# Fitting a helical minibinder to a locust fatty acid-binding protein

A lone tyrosine sits on a strand at one end of this binding site, which runs across loops and short helices of the muscle-like fatty acid-binding protein from Schistocerca. A 65-residue minibinder meets this surface with two helices.

Target sequence: MVKQFSEKSYELDVASMENMEAFLDASGVTDPTHRQLALSAKDTLTLTLEGDKVTDVTQLGDYKHVLTYRLAEEFTEDTAGRKRKSTVTQRGADTLVKVEKYEDGKTVTIEKTFSADKMVATLSVGNVTAKRIYKAV

Starting binder: DDRIMLKIAGRQIIVLKKILRELIKSGDKSEENKRRIRKIRRHIKKWIELYKKLYKKVKEEEKQQ

Predicted starting complex, target first:
């Protein structure tokens, strides 16, 4: 149950990223600043799970972004004009799968697999797959 | 906000330079560590380029206010 990883913080290993530029190209992220944030900003992720209610906190220095949703319940996100409908489901004991459906028809899948020492994020769009590793802190 | 992004860019340069020093100090000569070092150097360069652009934008905005 992913609940065992609730309230744990995971910090990006910036050097771990694989294929993120190709993923950003395929997903349609063109703004240079947003691209560089995705490619190298060392963020910390903390997930809190209370029943089926999830609170995702992304911390970058003094700035944080908070996202709250319910598992298996579609919600809308808007990041700098990139609107999408997202659904997050649990797969097995250790994995959350997020599917983002964008207005232009693109579908992005983000799989986060948690363990005591790390979280591995796999991001897919079309035939392009990227990977990021976060270390438990 | 360009001022917020300028502060983030400055901090990322500092953070990435610290990571680079740690990777070099480790003495790990593996191809994996060499690849990590190259990636971090590339990102530092890109953040510096973005910092310069953001700095100009922030200063231009301050003159117009």
């Amino acid at each position: 149950m992913v609940k065992q990883f609730s309230e744990k913080s995971y910090e990006l290993d910036v050097a771990s990223m694989e294929n993120m530029e190709a993923f950003l190209d395929a997903s349609g992220v063109t703004d240079p600043t947003h691209r560089q944030l995705a490619l190298s900003a060392k963020d910390t992720l903390t997930l809190t799970l209370e029943g089926d209610k999830v609170t995702d906190v992304t911390q970058l220095g003094d700035y944080k972004h908070v996202l709250t949703y319910r598992l298996a319940e579609e919600f809308t996100e808007d990041t700098a004009g990139r609107k999408r409908k997202s659904t997050v489901t649990q797969r097995g004991a250790d994995t959350l799968v997020k599917v983002e459906k964008y207005e232009d028809g693109k579908t992005v899948t983000i799989e986060k697999t948690f363990s005591a020492d790390k979280m591995v994020a796999t991001l897919s769009v079309g035939n392009v797959t990227a990977k990021r590793i976060y270390k438990a802190v | 906000d360009d001022r917020i992004m300028l502060k983030i860019a400055g901090r990322q340069i500092i953070v990435l330079k610290k990571i680079l020093r740690e990777l070099i100090k480790s003495g790990d000569k593996s191809e994996e560590n060499k690849r990590r070092i190259r990636k971090i150097r590339r990102h530092i360069k890109k953040w510096i380029e973005l910092y310069k652009k953001l700095y100009k934008k922030v200063k231009e905005e301050e003159k117009q206010q």

Nothing here has been measured in a laboratory: the structures and all effects on binding are computed predictions.

## Helix 1 and the target's strands

Q: The first mutant has I to V at position 4 of the binder, in helix 1. What does the shorter side chain do?

A: It is predicted to be harmless. Both side chains rest against target Y63, which suggests that isoleucine's extra carbon is dispensable. The starting design stays in place.

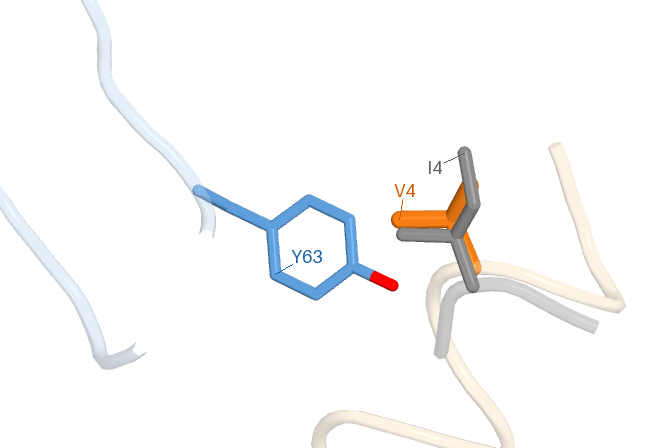
I to V at position 4 beside target Y63, with the old side chain gray, the new one orange and the target blue. Here and below, any dashes link polar atoms that lie close in one sampled model; the description keeps to bonds found in a majority of the models.

Q: What follows from reversing a charge in helix 1, with K to D at position 25?

A: Predicted binding is essentially unchanged, and the replacement is not kept. Neither residue makes lasting contact with the target, so the charge probably has little to act on.

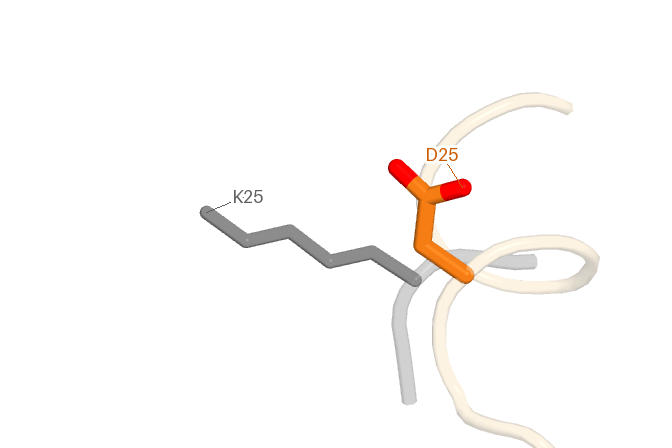
K to D at position 25, with no target residue near enough to draw.

## The target helix around L37

Q: How does M to Y at position 5, also in helix 1, fare?

A: It is expected to help, and this mutant becomes the best design so far. Tyrosine keeps methionine's packing against target T33 and L37 and adds a hydrogen bond to target H34. A broad, rigid ring may cover this patch better than a flexible chain.

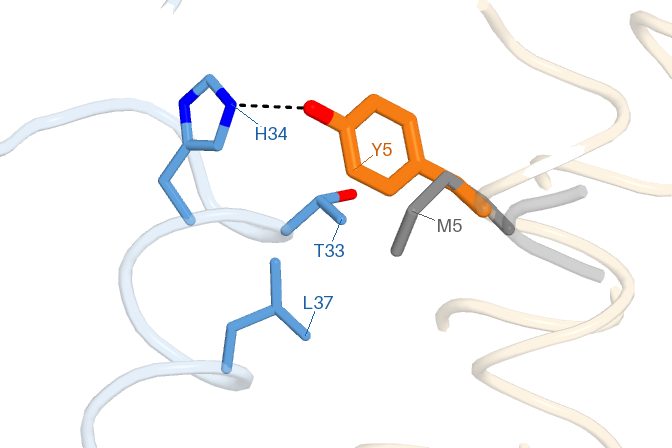
M to Y at position 5, with target T33, H34 and L37.

Q: K to G at position 46 removes a side chain from helix 2. What is the effect?

A: The replacement is predicted to stabilize the complex and is carried forward. Lysine lies against target Q36, which glycine only grazes. Nearby, binder H43 trades its hydrogen bond to target Q36 for one to the backbone of target V14, and binder I40 reaches target A15.

There are apparent costs: binder Y5 loses its bond to target H34, binder V15 loosens from target K42, and binder R36 nears the like charge of target K135. On balance, removing the lysine may let helix 2 settle more favorably.

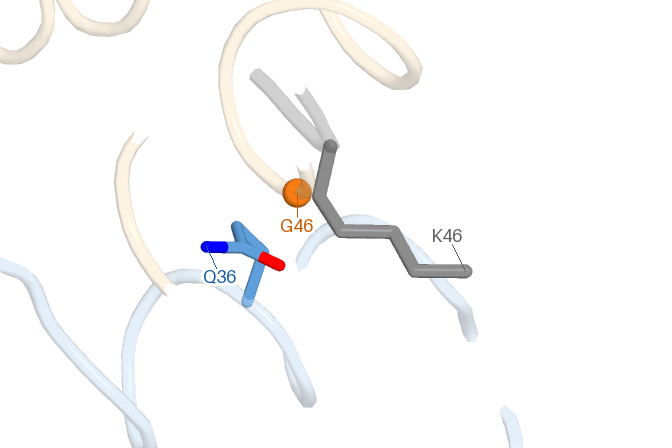
K to G at position 46, with target Q36.

## The loops facing helix 1

Q: What happens with V to W at position 15?

A: This mutant is a far poorer predicted binder and is dropped. Tryptophan presses on target K42, which valine only brushes, but binder R11 loses target G61 and binder I19 loses target K42. The bulky ring plausibly props the rest of helix 1 away from the surface.

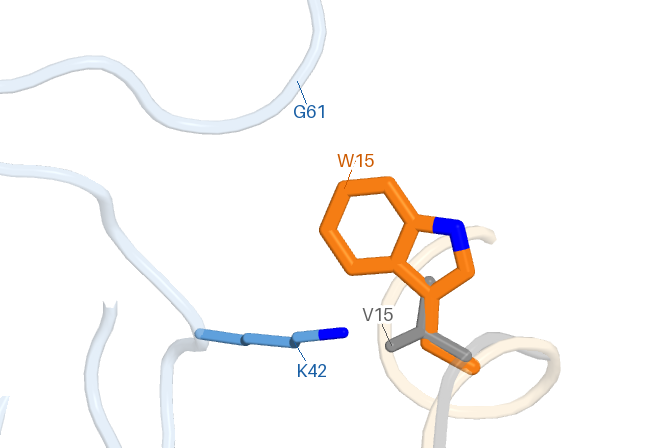
V to W at position 15, with target K42 and G61.

Q: K to R at position 7 preserves the positive charge. Does the choice matter?

A: It makes little difference in silico, so K7 remains. Lysine's salt bridge to target D62 gives way to a hydrogen bond from arginine to target Y63, perhaps an even exchange.

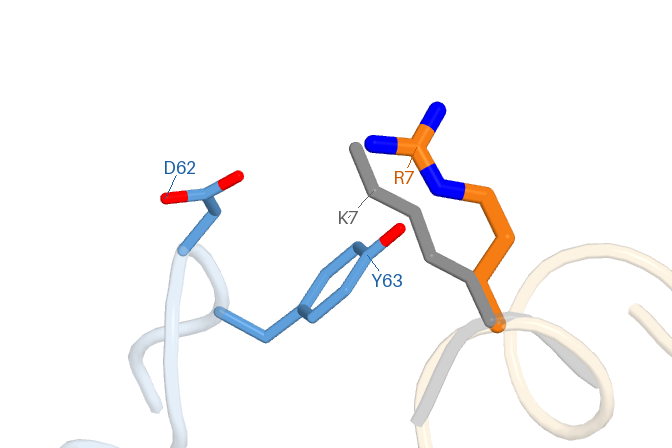
K to R at position 7, with target D62 and Y63.

Q: One mutant combines L to H at position 6 with R to Q at position 11. How does it compare?

A: It outperforms the best design so far in silico, and both replacements are kept. Position 6 has no steady target contact before or after. Binder R11 leans on target G61, whereas the amide of Q11 hydrogen-bonds to target D62. Binder Q12 also gains packing against target K42, and the hydrogen bond to the target S40 side chain passes from binder W47 to H43. The new bond at position 11 is a plausible contributor, but neither replacement is tested alone.

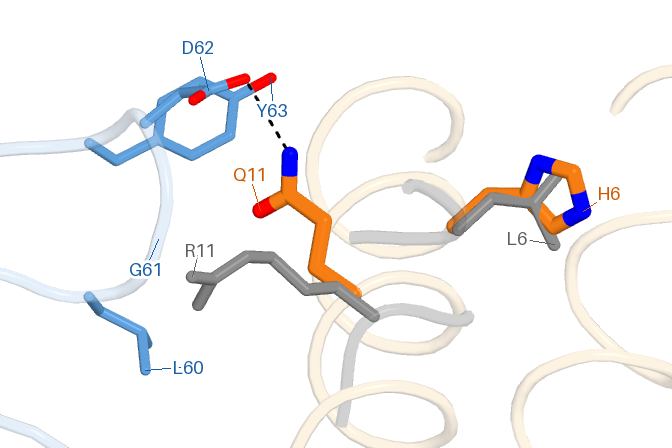
R to Q at position 11 and L to H at position 6, with target L60, G61, D62 and Y63.

Q: What does Q to G at position 12 do?

A: It is expected to hurt badly, and Q12 is retained. Glutamine fits against target A41 and K42 and hydrogen-bonds to the latter's backbone, while glycine keeps none of this. Helix 2 shifts too, with binder H43 moving from target V14 to L39. The likely cause is the loss of an anchor on the loop, possibly compounded by glycine's weak tendency to form helices.

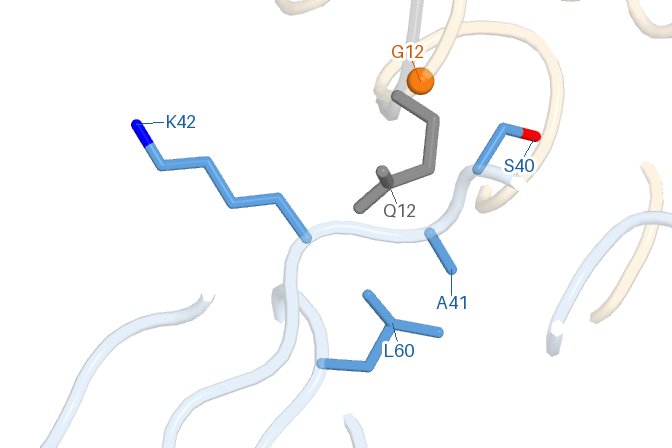
Q to G at position 12, with target S40, A41, K42 and L60.

## The helical surfaces near target V14 and Q36

Q: In helix 2, what comes of I to V at position 40?

A: The predicted effect is neutral, and I40 stays. Isoleucine nestles against target V14 and A15, which valine scarcely reaches, and binder I4 also slips off target Y63. These contacts seem to contribute little.

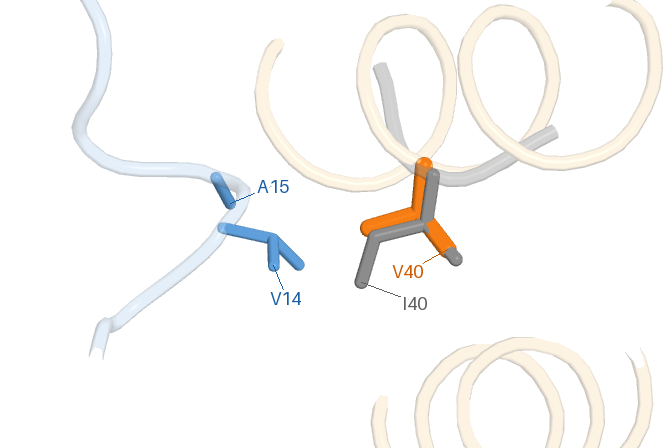
I to V at position 40, with target V14 and A15.

Q: Y to F at position 5 removes a hydroxyl from helix 1. What is the result?

A: The replacement is predicted to be harmless, though it is not adopted. Both rings cover target T33 and L37, and the bond to target H34 is already absent from the best design so far. This points to aromatic packing as the source of tyrosine's advantage over methionine.

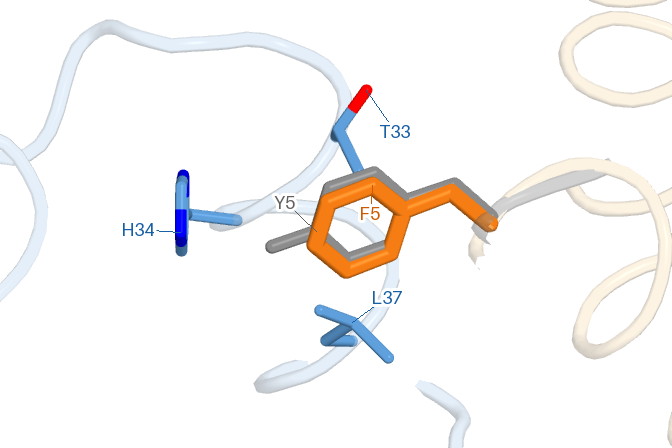
Y to F at position 5, with target T33, H34 and L37.

Q: G to K at position 46 restores the starting residue. How does it fare now?

A: It underperforms in silico, so G46 stays. Like glycine, the restored lysine hardly touches target Q36, and the hydrogen bond to target S40 moves from binder H43 back to W47. Both comparisons at this position favor glycine, perhaps through the seating of helix 2.

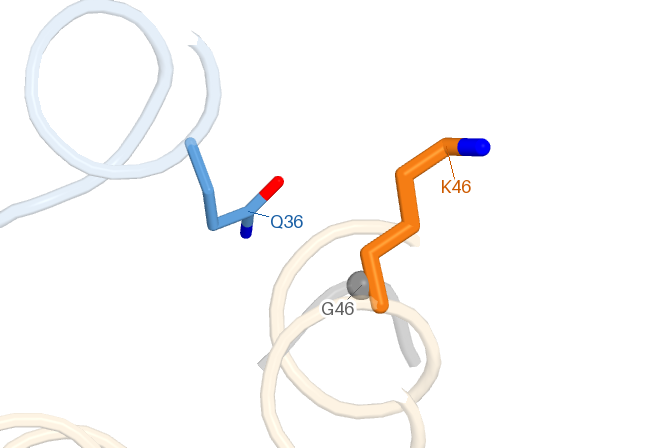
G to K at position 46, with target Q36.

Q: What about I to A at position 40?

A: Modelled binding is about the same, and I40 again remains. Alanine gives up the packing on target V14 and A15, while backbone atoms of target D62 and A15 gain hydrogen bonds from binder Q11 and R35, respectively. Those bonds may compensate, but valine and alanine together suggest that bulk is optional here.

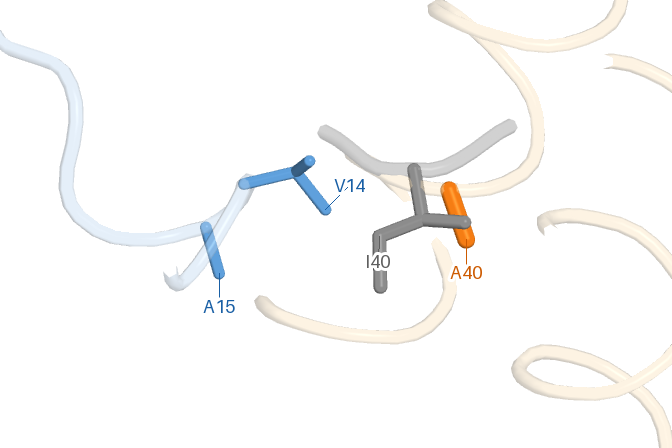
I to A at position 40, with target V14 and A15.

## Helix 2 around target S40

Q: How does the complex respond to H to A at position 43?

A: No clear change is predicted, and H43 is kept. Histidine touches target V14 and S40, hydrogen-bonding to the backbone of the first and the side chain of the second. Alanine has only a bond from its own backbone to target Q36. Binder K39 also loses its bond to target A15, but a new salt bridge from binder R35 to target E18 may offset the losses.

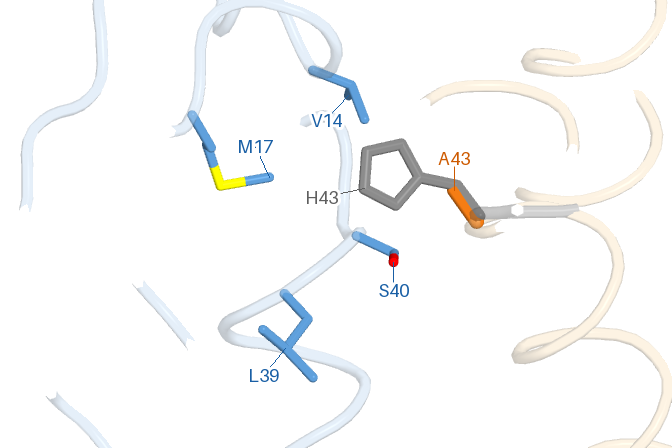
H to A at position 43, with target V14, M17, L39 and S40.

Q: W to Y at position 47 exchanges one aromatic residue for another. What follows?

A: It is predicted to destabilize the complex severely and is rejected. Tryptophan spans target Q36, L37, S40 and A41 and bonds to the backbone of S40. Tyrosine packs against only target Q36 and S40, bonding to the S40 side chain and the A41 backbone, while binder H43 loses its bond to that serine. Satisfying the hydroxyl may force an unfavorable fit, despite new bonds from binder Y5 and Q11.

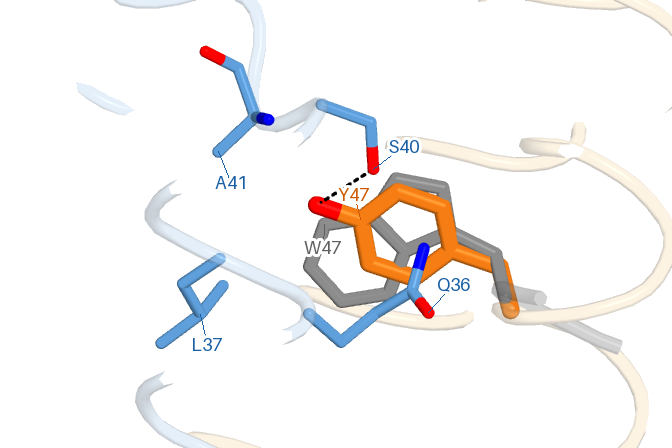
W to Y at position 47, with target Q36, L37, S40 and A41.

Q: What is the effect of H to N at position 43?

A: This replacement is predicted to be harmful and is set aside. Asparagine still touches and hydrogen-bonds to target S40, and its backbone bonds to target Q36, but it loses target V14. Alanine loses that contact without penalty, so the contacts do not fully explain the result.

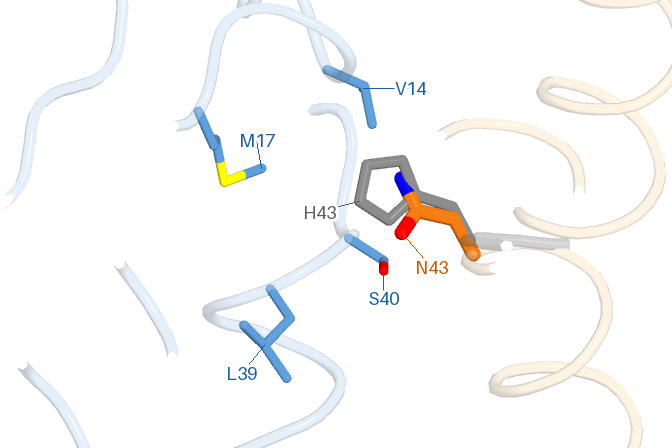
H to N at position 43, with target V14, M17, L39 and S40.

Q: How does a nonpolar option, H to L at position 43, perform?

A: It underperforms by a wide margin in silico, leaving H43 in place. Leucine packs against target V14 and S40 without either of histidine's hydrogen bonds. It may cover polar groups that it cannot satisfy, a cost that the small alanine would avoid.

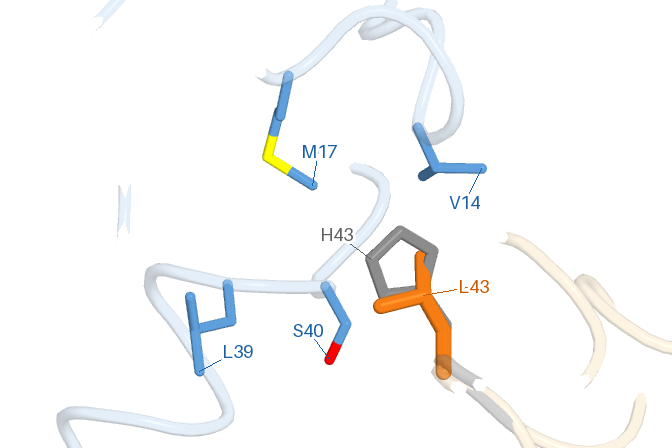
H to L at position 43, with target V14, M17, L39 and S40.

Q: What happens when W to Y at position 47 is paired with L to I at position 54, further along helix 2?

A: The pair is expected to hurt greatly, and neither is kept. Position 54 only skims target T33 with either residue. Tyrosine makes the same contacts as it does alone, and binder H43 loses its hold on target V14 and its bond to target S40. Given the single mutant's result, tyrosine is the likely cause.

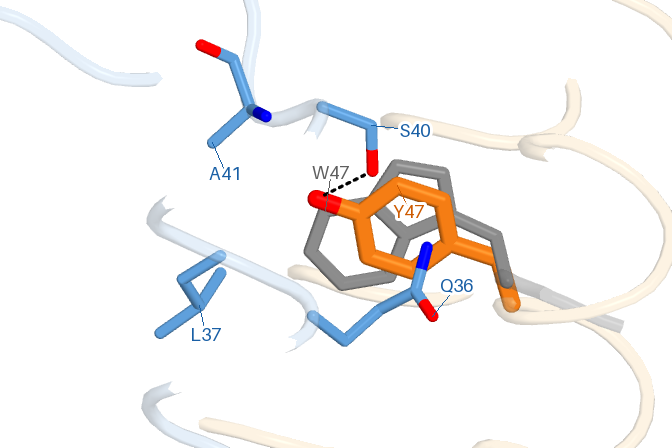
W to Y at position 47 in the paired mutant, with target Q36, L37, S40 and A41.

Q: What does W to L at position 47 do?

A: It gives a better predicted binder and is carried forward. Of tryptophan's contacts, leucine keeps only the packing against target S40. In helix 1, binder Y5 regains its bond to target H34, Q11 adds one to the backbone of target D62, and Q12 shifts its packing from target K42 to L60, while I19 leaves target K42.

A compact nonpolar residue may let both helices sit better. Leucine also gives up target L37 and A41, so those losses alone are unlikely to explain tyrosine's poor showing.

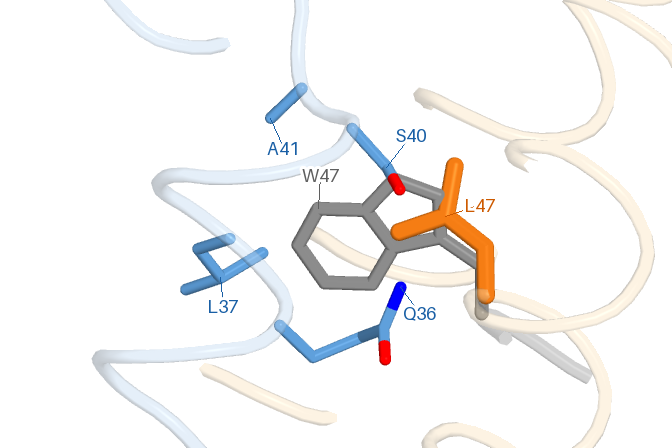
W to L at position 47, with target Q36, L37, S40 and A41.

## The whole interface

This last mutant is the best design overall, differing from the start at Y5, H6, Q11, G46 and L47. It is a far better predicted binder than the starting design, and its interface is modelled with confidence.

Final binder: DDRIYHKIAGQQIIVLKKILRELIKSGDKSEENKRRIRKIRRHIKGLIELYKKLYKKVKEEEKQQ

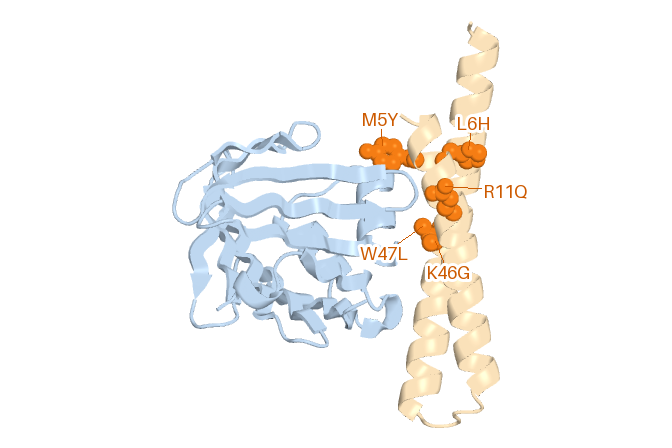
The final complex, with the target pale blue, the binder pale orange and side chains that differ from the start as orange spheres.

On binder helix 1, the predictions favor an aromatic ring at position 5 over target T33 and L37, and a glutamine at position 12 that reaches the backbone of target K42. Q11, bonded to target D62, is favored together with H6. Binder I8 and L16 supply nonpolar packing, and R36 and K39 on helix 2 pair with target D13 and E18, though these four are untested.

On binder helix 2, the predictions favor glycine over lysine at position 46, leucine at 47, and a hydrogen-bonding histidine at 43, where alanine is also tolerated. Positions 4, 7, 25 and 40 accept the replacements tried. The predictions argue against tryptophan at 15, glycine at 12, asparagine or leucine at 43, and tyrosine at 47.